A minibinder against a YdhG-like protein

On a loop of the target, a YdhG-like domain-containing protein from Actinomycetota, sat a tryptophan, its broad ring surrounded by side chains of a 70-residue minibinder. Every structure described here was computed, and every effect on binding is a prediction rather than a measurement.

The target: MQAYIAAMPDWKSGVGRRLDALIERTVPGVRKAVKWNSPLYGGEGEGWFLGIHCFKRYVKLAFFRGTSLDPMPPGESRSNDTRYFHIHEGDDLDERQLADWVRQASQLPGERM

The starting binder: SLAEFNALLRKFYDDLIAKGFKKLARKLKRFLDANPEVTQDDMAKFLQAVDEKDDGDGRVIFYKFLSKNQ

Modelled complex:
Amino acid sequence: MQAYIAAMPDWKSGVGRRLDALIERTVPGVRKAVKWNSPLYGGEGEGWFLGIHCFKRYVKLAFFRGTSLDPMPPGESRSNDTRYFHIHEGDDLDERQLADWVRQASQLPGERM
Amino acid sequence: SLAEFNALLRKFYDDLIAKGFKKLARKLKRFLDANPEVTQDDMAKFLQAVDEKDDGDGRVIFYKFLSKNQ
């Protein structure tokens, strides 16, 4: 996990560190892995509730049960339950909203892979 | 085993066709036909490249497939 975050290019490494810290304090004892070239976060039990997808121009958060979150993250997916949140360079991160989504997602059944 | 993983990827292709993901299915078939022994790392690179181009969700579609087929 930490090696992946440190290797994220440019401004994305800083966003990765902020997100990792926010997730850890929101879900104490959160499970972490890197699979399929993507950081993954899991709550208690099996499966994952959040993935981080690093692209050239943005970072995309994948909430695998995102349609069950309130409010629903705005990024649509062609997959049934998943919703995305896009982070671009210079965005002000709404950490209260992000922490609330993370808390909710951690309490839902995870995505096994 | 590598053979079992590649057999799983061929099943993923069939699932993509059944669910109407024709463009991703075509890209996957071309990739598998050109690469007889796809590793997990090769597949991760494929998904990254495909999703990067069009802000795609091929990675998540693959996760949903894995969840139902493991």

That tryptophan was W36. The site continued across strands carrying the target's H53 and Y84 to loops bearing R78 and E111. The binder met it mainly with its third and fourth helices and the loop between them. Each design was made from the best so far, the incumbent, and compared with it. Edited positions always belong to the binder.

The first design carried Q40E, in the third helix, where glutamine lay against the target's W36. Once edited, the binder was predicted to hold the target about as before, so the incumbent stayed. Glutamate touched the same ring, apparently indifferent to its added charge.

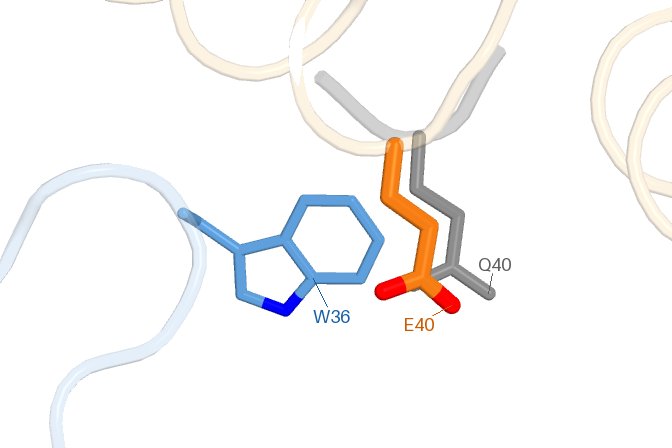
Q40E beside the target's W36, with the old side chain gray, the new one orange and target residues blue. In every panel, a dashed line is a polar contact in that particular model; a bond that most other predictions lack is treated as absent in the text.

Next came R59I, in the fourth helix. Arginine rested on the target's H53 and hydrogen-bonded to the backbone of W36. The edit appeared to improve predicted binding and was kept. Isoleucine gave up the hydrogen bond but stayed on H53. A compact hydrocarbon probably covered that ring without the cost of burying a charge.

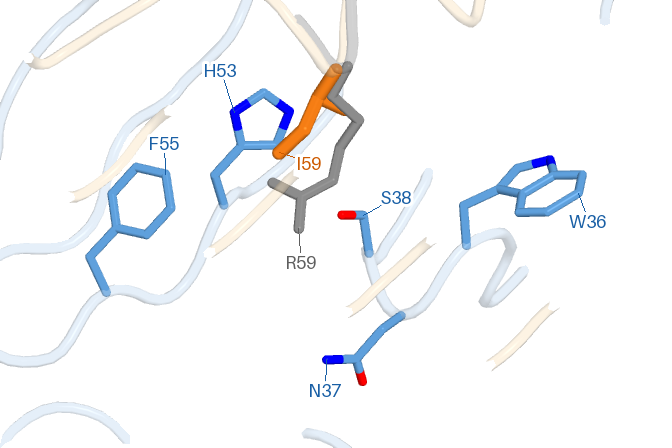
R59I with the target's W36, H53 and F55.

I59W then replaced that isoleucine on the target's H53. Versus the incumbent, this was predicted to be a far weaker binder, and it was dropped. Tryptophan reached the target's S38, G51 and A62 as well as H53, while the binder's Q48 lost its hold on the target's N37 and F55. The bulk probably disturbed the surrounding fit.

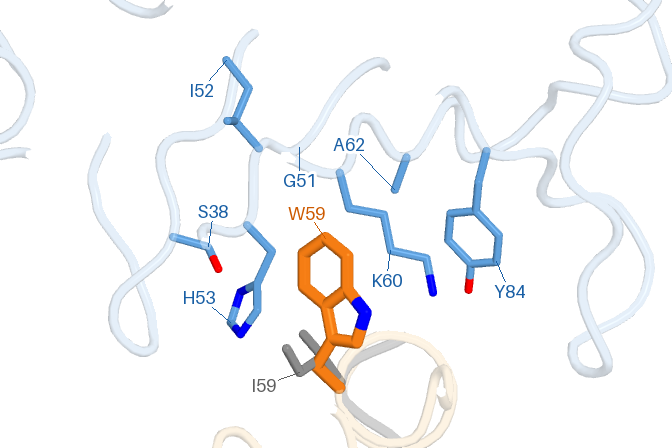
I59W among the target's S38, G51, H53 and A62.

D57L changed the binder's connecting loop, where aspartate hydrogen-bonded to the target's S77 and the backbone of R78, and lay against R78 and Y84. The likely effect, by the computation, was much weaker binding, and the incumbent stood. No reliable placement of the binder emerged. Leucine presumably left these polar groups without a partner.

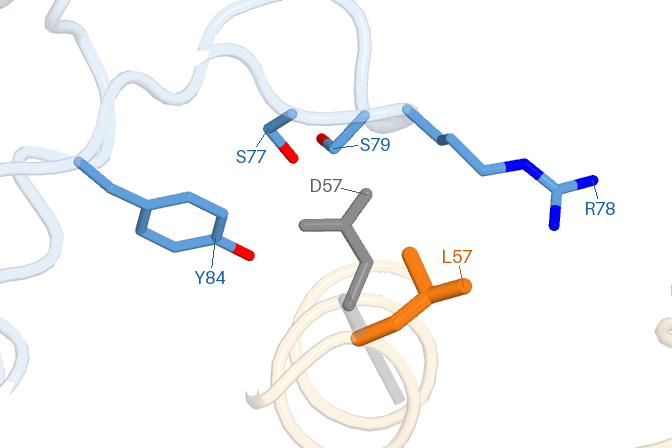
D57L with the target's S77, R78 and Y84.

I61V shortened a fourth-helix residue that only grazed the target's S79. Predicted binding stayed about level, and isoleucine was retained. Valine brushed the target's S79 and N80, apparently too peripheral for one methyl group to matter.

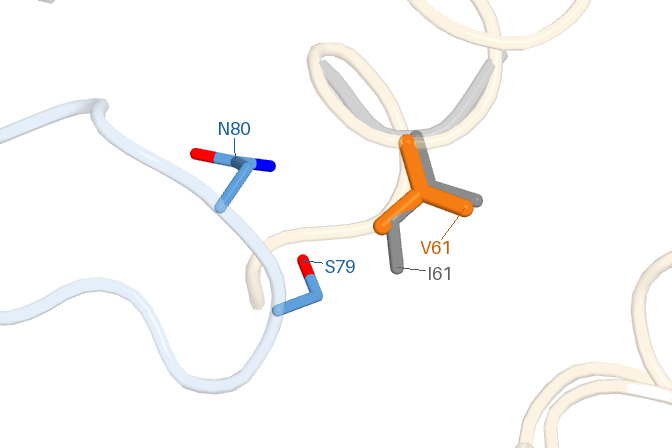
I61V near the target's S79 and N80.

The next design combined I59R and F62V in the fourth helix, where isoleucine touched the target's H53 and phenylalanine its W36. The modelled complex seemed far more loosely bound, and both edits were discarded. It had no trustworthy arrangement. Since the starting binder had docked with arginine at 59, suspicion fell on losing the phenyl ring against W36.

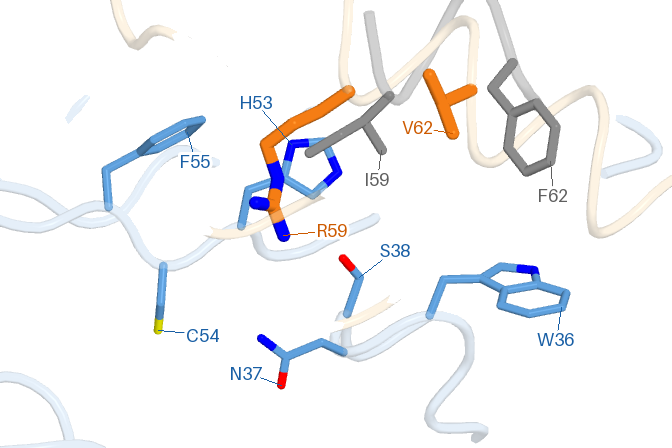
I59R and F62V with the target's W36 and H53.

Y63S replaced a fourth-helix tyrosine that spanned the target's W36, F64 and M113. Once serine was in, the binder was predicted to bind more loosely, so tyrosine stayed. Serine reached only M113, probably being too small to bridge this hydrophobic patch.

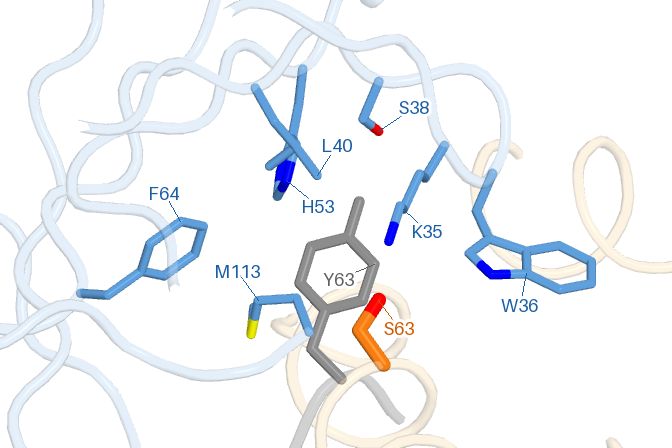
Y63S with the target's W36, F64 and M113.

V60T and K64N came together in the same helix. Valine sat against the target's F64, T82 and Y84, while lysine touched S79 and formed a salt bridge with E111. The pair appeared to impair predicted binding and was set aside. Threonine kept T82 and hydrogen-bonded to Y84 but left F64, and asparagine scarcely reached E111. Lost hydrophobic contact, the lost charge pair, or both could have been responsible.

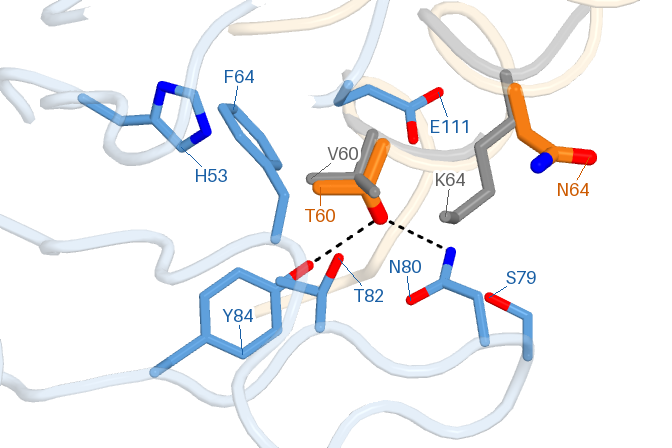
V60T and K64N with the target's F64, T82, Y84 and E111.

F62Y added a hydroxyl to the ring lying on the target's W36. Against the incumbent, this variant was computed to be much the weaker binder, and it was rejected. Tyrosine made no stable contact with the target, and the binder's F5 also left W36. Perhaps the snug, oily cluster had no room for a hydroxyl.

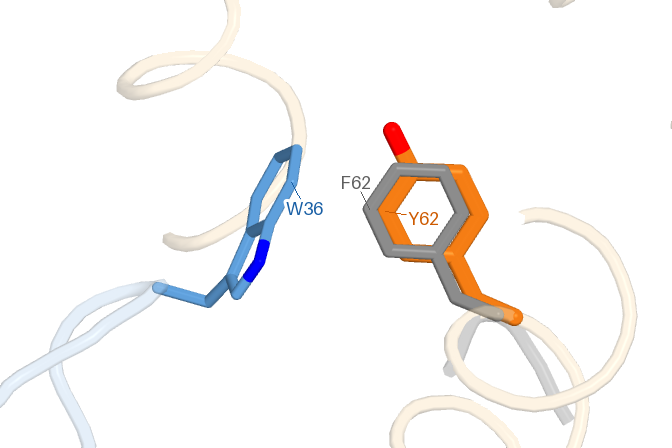
F62Y beside the target's W36.

Q48M altered a third-helix glutamine that hydrogen-bonded to the target's N37 and the backbone of C54, and touched F55. The predicted effect was stronger binding, and this became the incumbent. Methionine lay across the target's H53 and F55, and the binder's Y63 gained packing and a hydrogen bond with H53. A flexible nonpolar chain on those rings seemed worth more than the hydrogen bonds it replaced.

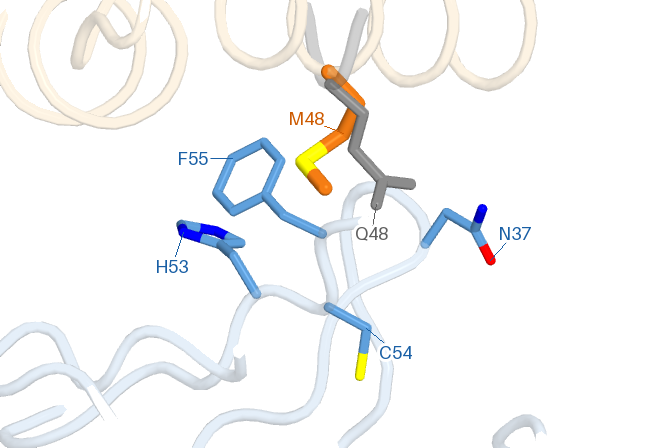
Q48M with the target's N37, H53, C54 and F55.

S67D changed a serine late in the fourth helix that hydrogen-bonded to the target's E111 and the backbone of R112. Predicted binding dropped, and serine remained. Aspartate kept the backbone bond but put its negative charge beside E111, probably trading attraction for repulsion.

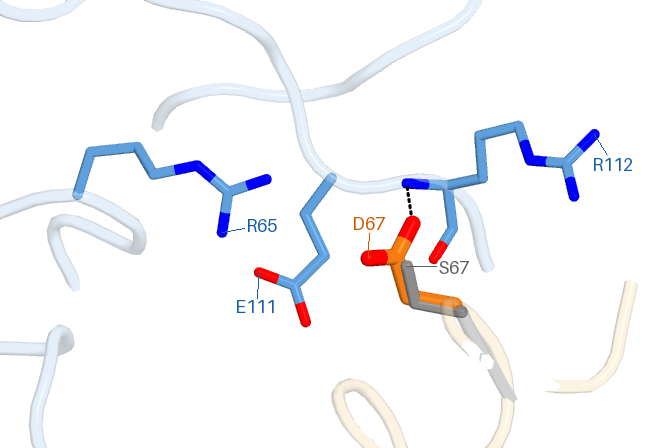
S67D with the target's E111 and R112.

A44H and L66I followed, in the third and fourth helices. Both old residues touched the target's W36, and leucine also reached M113. With these edits the modelled complex seemed much looser, and neither was kept. Histidine hydrogen-bonded to the target's N37 and the backbone of W36, but isoleucine lost M113, and the binder's M48 and Y63 lost interactions with the target's H53. Either edit might have shifted the helices.

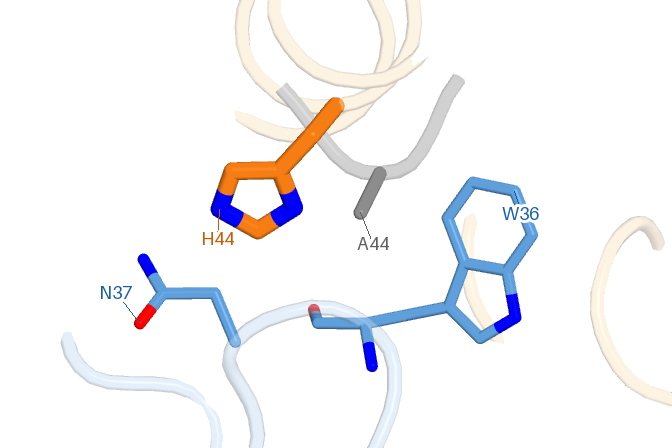
A44H with the target's W36 and N37.

Another design paired E52D with S67T. Glutamate, in the third helix, lay against the target's F55 and K56 and bonded to the K56 backbone; serine bonded to E111 and the R112 backbone. So edited, the binder was predicted to bind more tightly, and both edits were carried forward. Aspartate kept F55 and the backbone bond. Threonine still bonded to E111, now packed against it too, and switched its backbone partner to M113. Its extra methyl may have helped, but neither edit was tried alone.

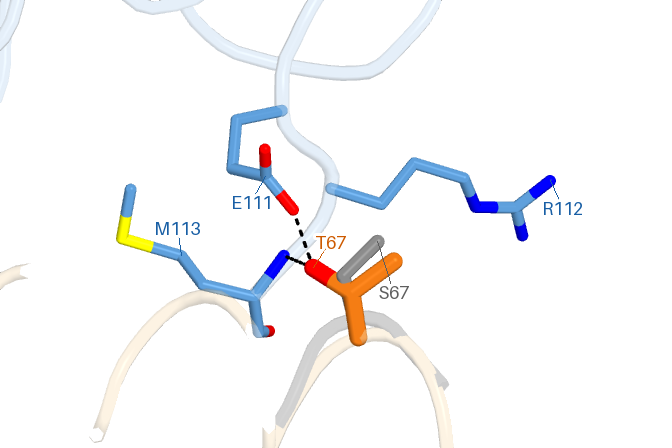
S67T with the target's E111, R112 and M113.

F5L and D57E came next. Phenylalanine, in the first helix, touched the target's W36, while aspartate now formed a salt bridge with R78 and hydrogen-bonded to its backbone and to Y84. The combination appeared to weaken predicted binding, and the incumbent held. Leucine hardly met W36, and glutamate bonded to the target's S77, Y84 and R78 backbone but lost the salt bridge. Either loss could explain the result.

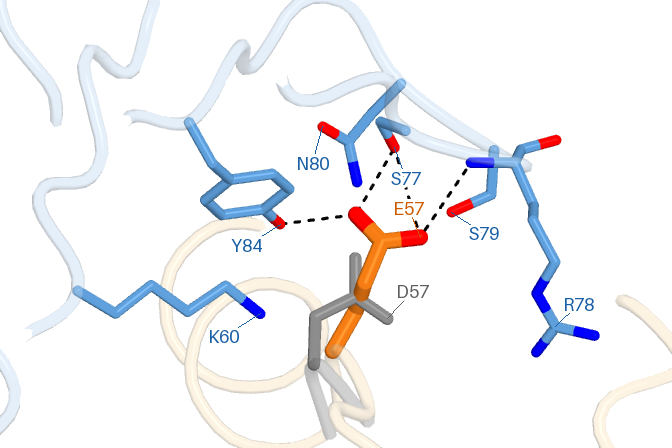
D57E with the target's S77, R78 and Y84.

D57Q replaced the same aspartate, beside the target's R78 and Y84, on its own. Versus the incumbent, it was predicted to be a far weaker binder and was dropped. Glutamine bonded to the target's S77 and E76 backbone and still touched Y84, but left R78. Taken with leucine and glutamate, this suggested that both charge and short reach mattered.

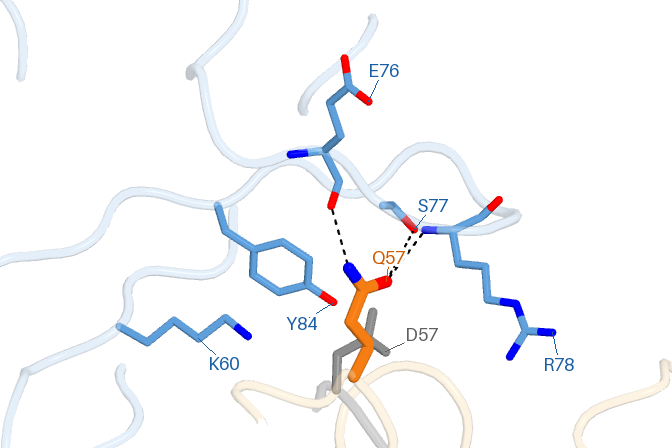
D57Q with the target's E76, S77, R78 and Y84.

M43F and A44S changed neighbours in the third helix. Methionine by now had no lasting target contact, while alanine touched the target's W36. The computed effect was much weaker binding, so both were discarded. Both new residues touched W36, yet the binder's Y63 left the target's H53. Crowding by phenylalanine or the polarity of serine were possible causes, though the contacts did not settle it.

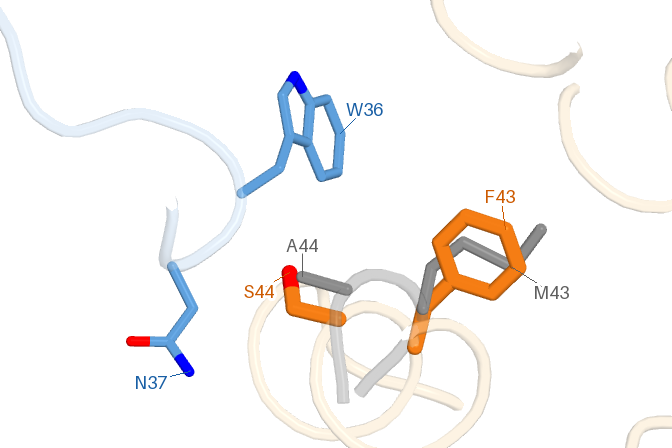
M43F and A44S with the target's W36 and N37.

A44F and V60A enlarged the alanine on the target's W36 and shrank the valine on F64, T82 and Y84. Predicted binding fell sharply, and the incumbent stayed. No dependable complex emerged. The phenylalanine may have collided with W36, or the alanine left a gap.

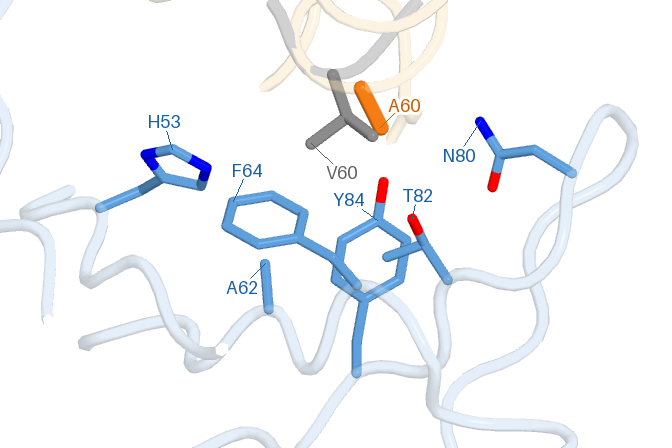
V60A with the target's F64, T82 and Y84.

The best design overall therefore carried R59I, Q48M, E52D and S67T. It was predicted to bind far better than the start, with a confidently modelled interface.

The final binder: SLAEFNALLRKFYDDLIAKGFKKLARKLKRFLDANPEVTQDDMAKFLMAVDDKDDGDGIVIFYKFLTKNQ

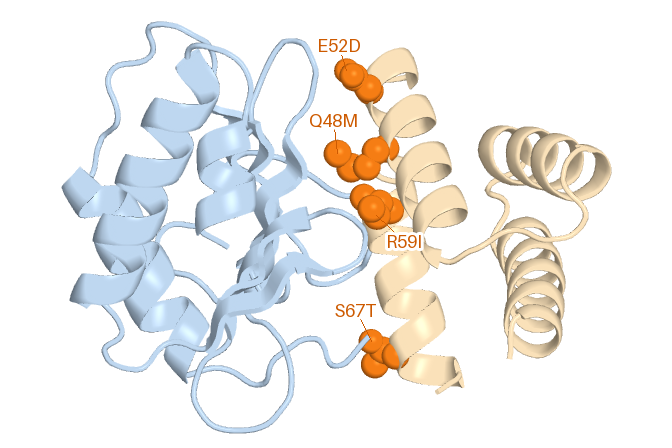
The whole final complex, with the target pale blue, the binder pale orange and side chains that differ from the start as orange spheres.

The predictions favored a close, largely nonpolar cradle for the target's W36, with phenylalanine at binder position 62 and a large aromatic at 63 extending to the target's F64 and M113. The binder's F5, A44 and L66 completed the cradle, though they were changed only in pairs. Over the target's H53 and F55, medium-sized hydrophobic residues did best: isoleucine at 59 and methionine at 48.

On the polar side, the predictions favored aspartate at binder position 57 for the target's R78, and a neutral hydroxyl at 67 for its E111. The binder's V60, K64 and D52 belonged to the best design but were never tested singly, while 40 and 61 tolerated conservative edits. The things to avoid were great bulk at 59, an added hydroxyl at 62, a small residue at 63, an uncharged one at 57, and an acid at 67 facing the target's E111.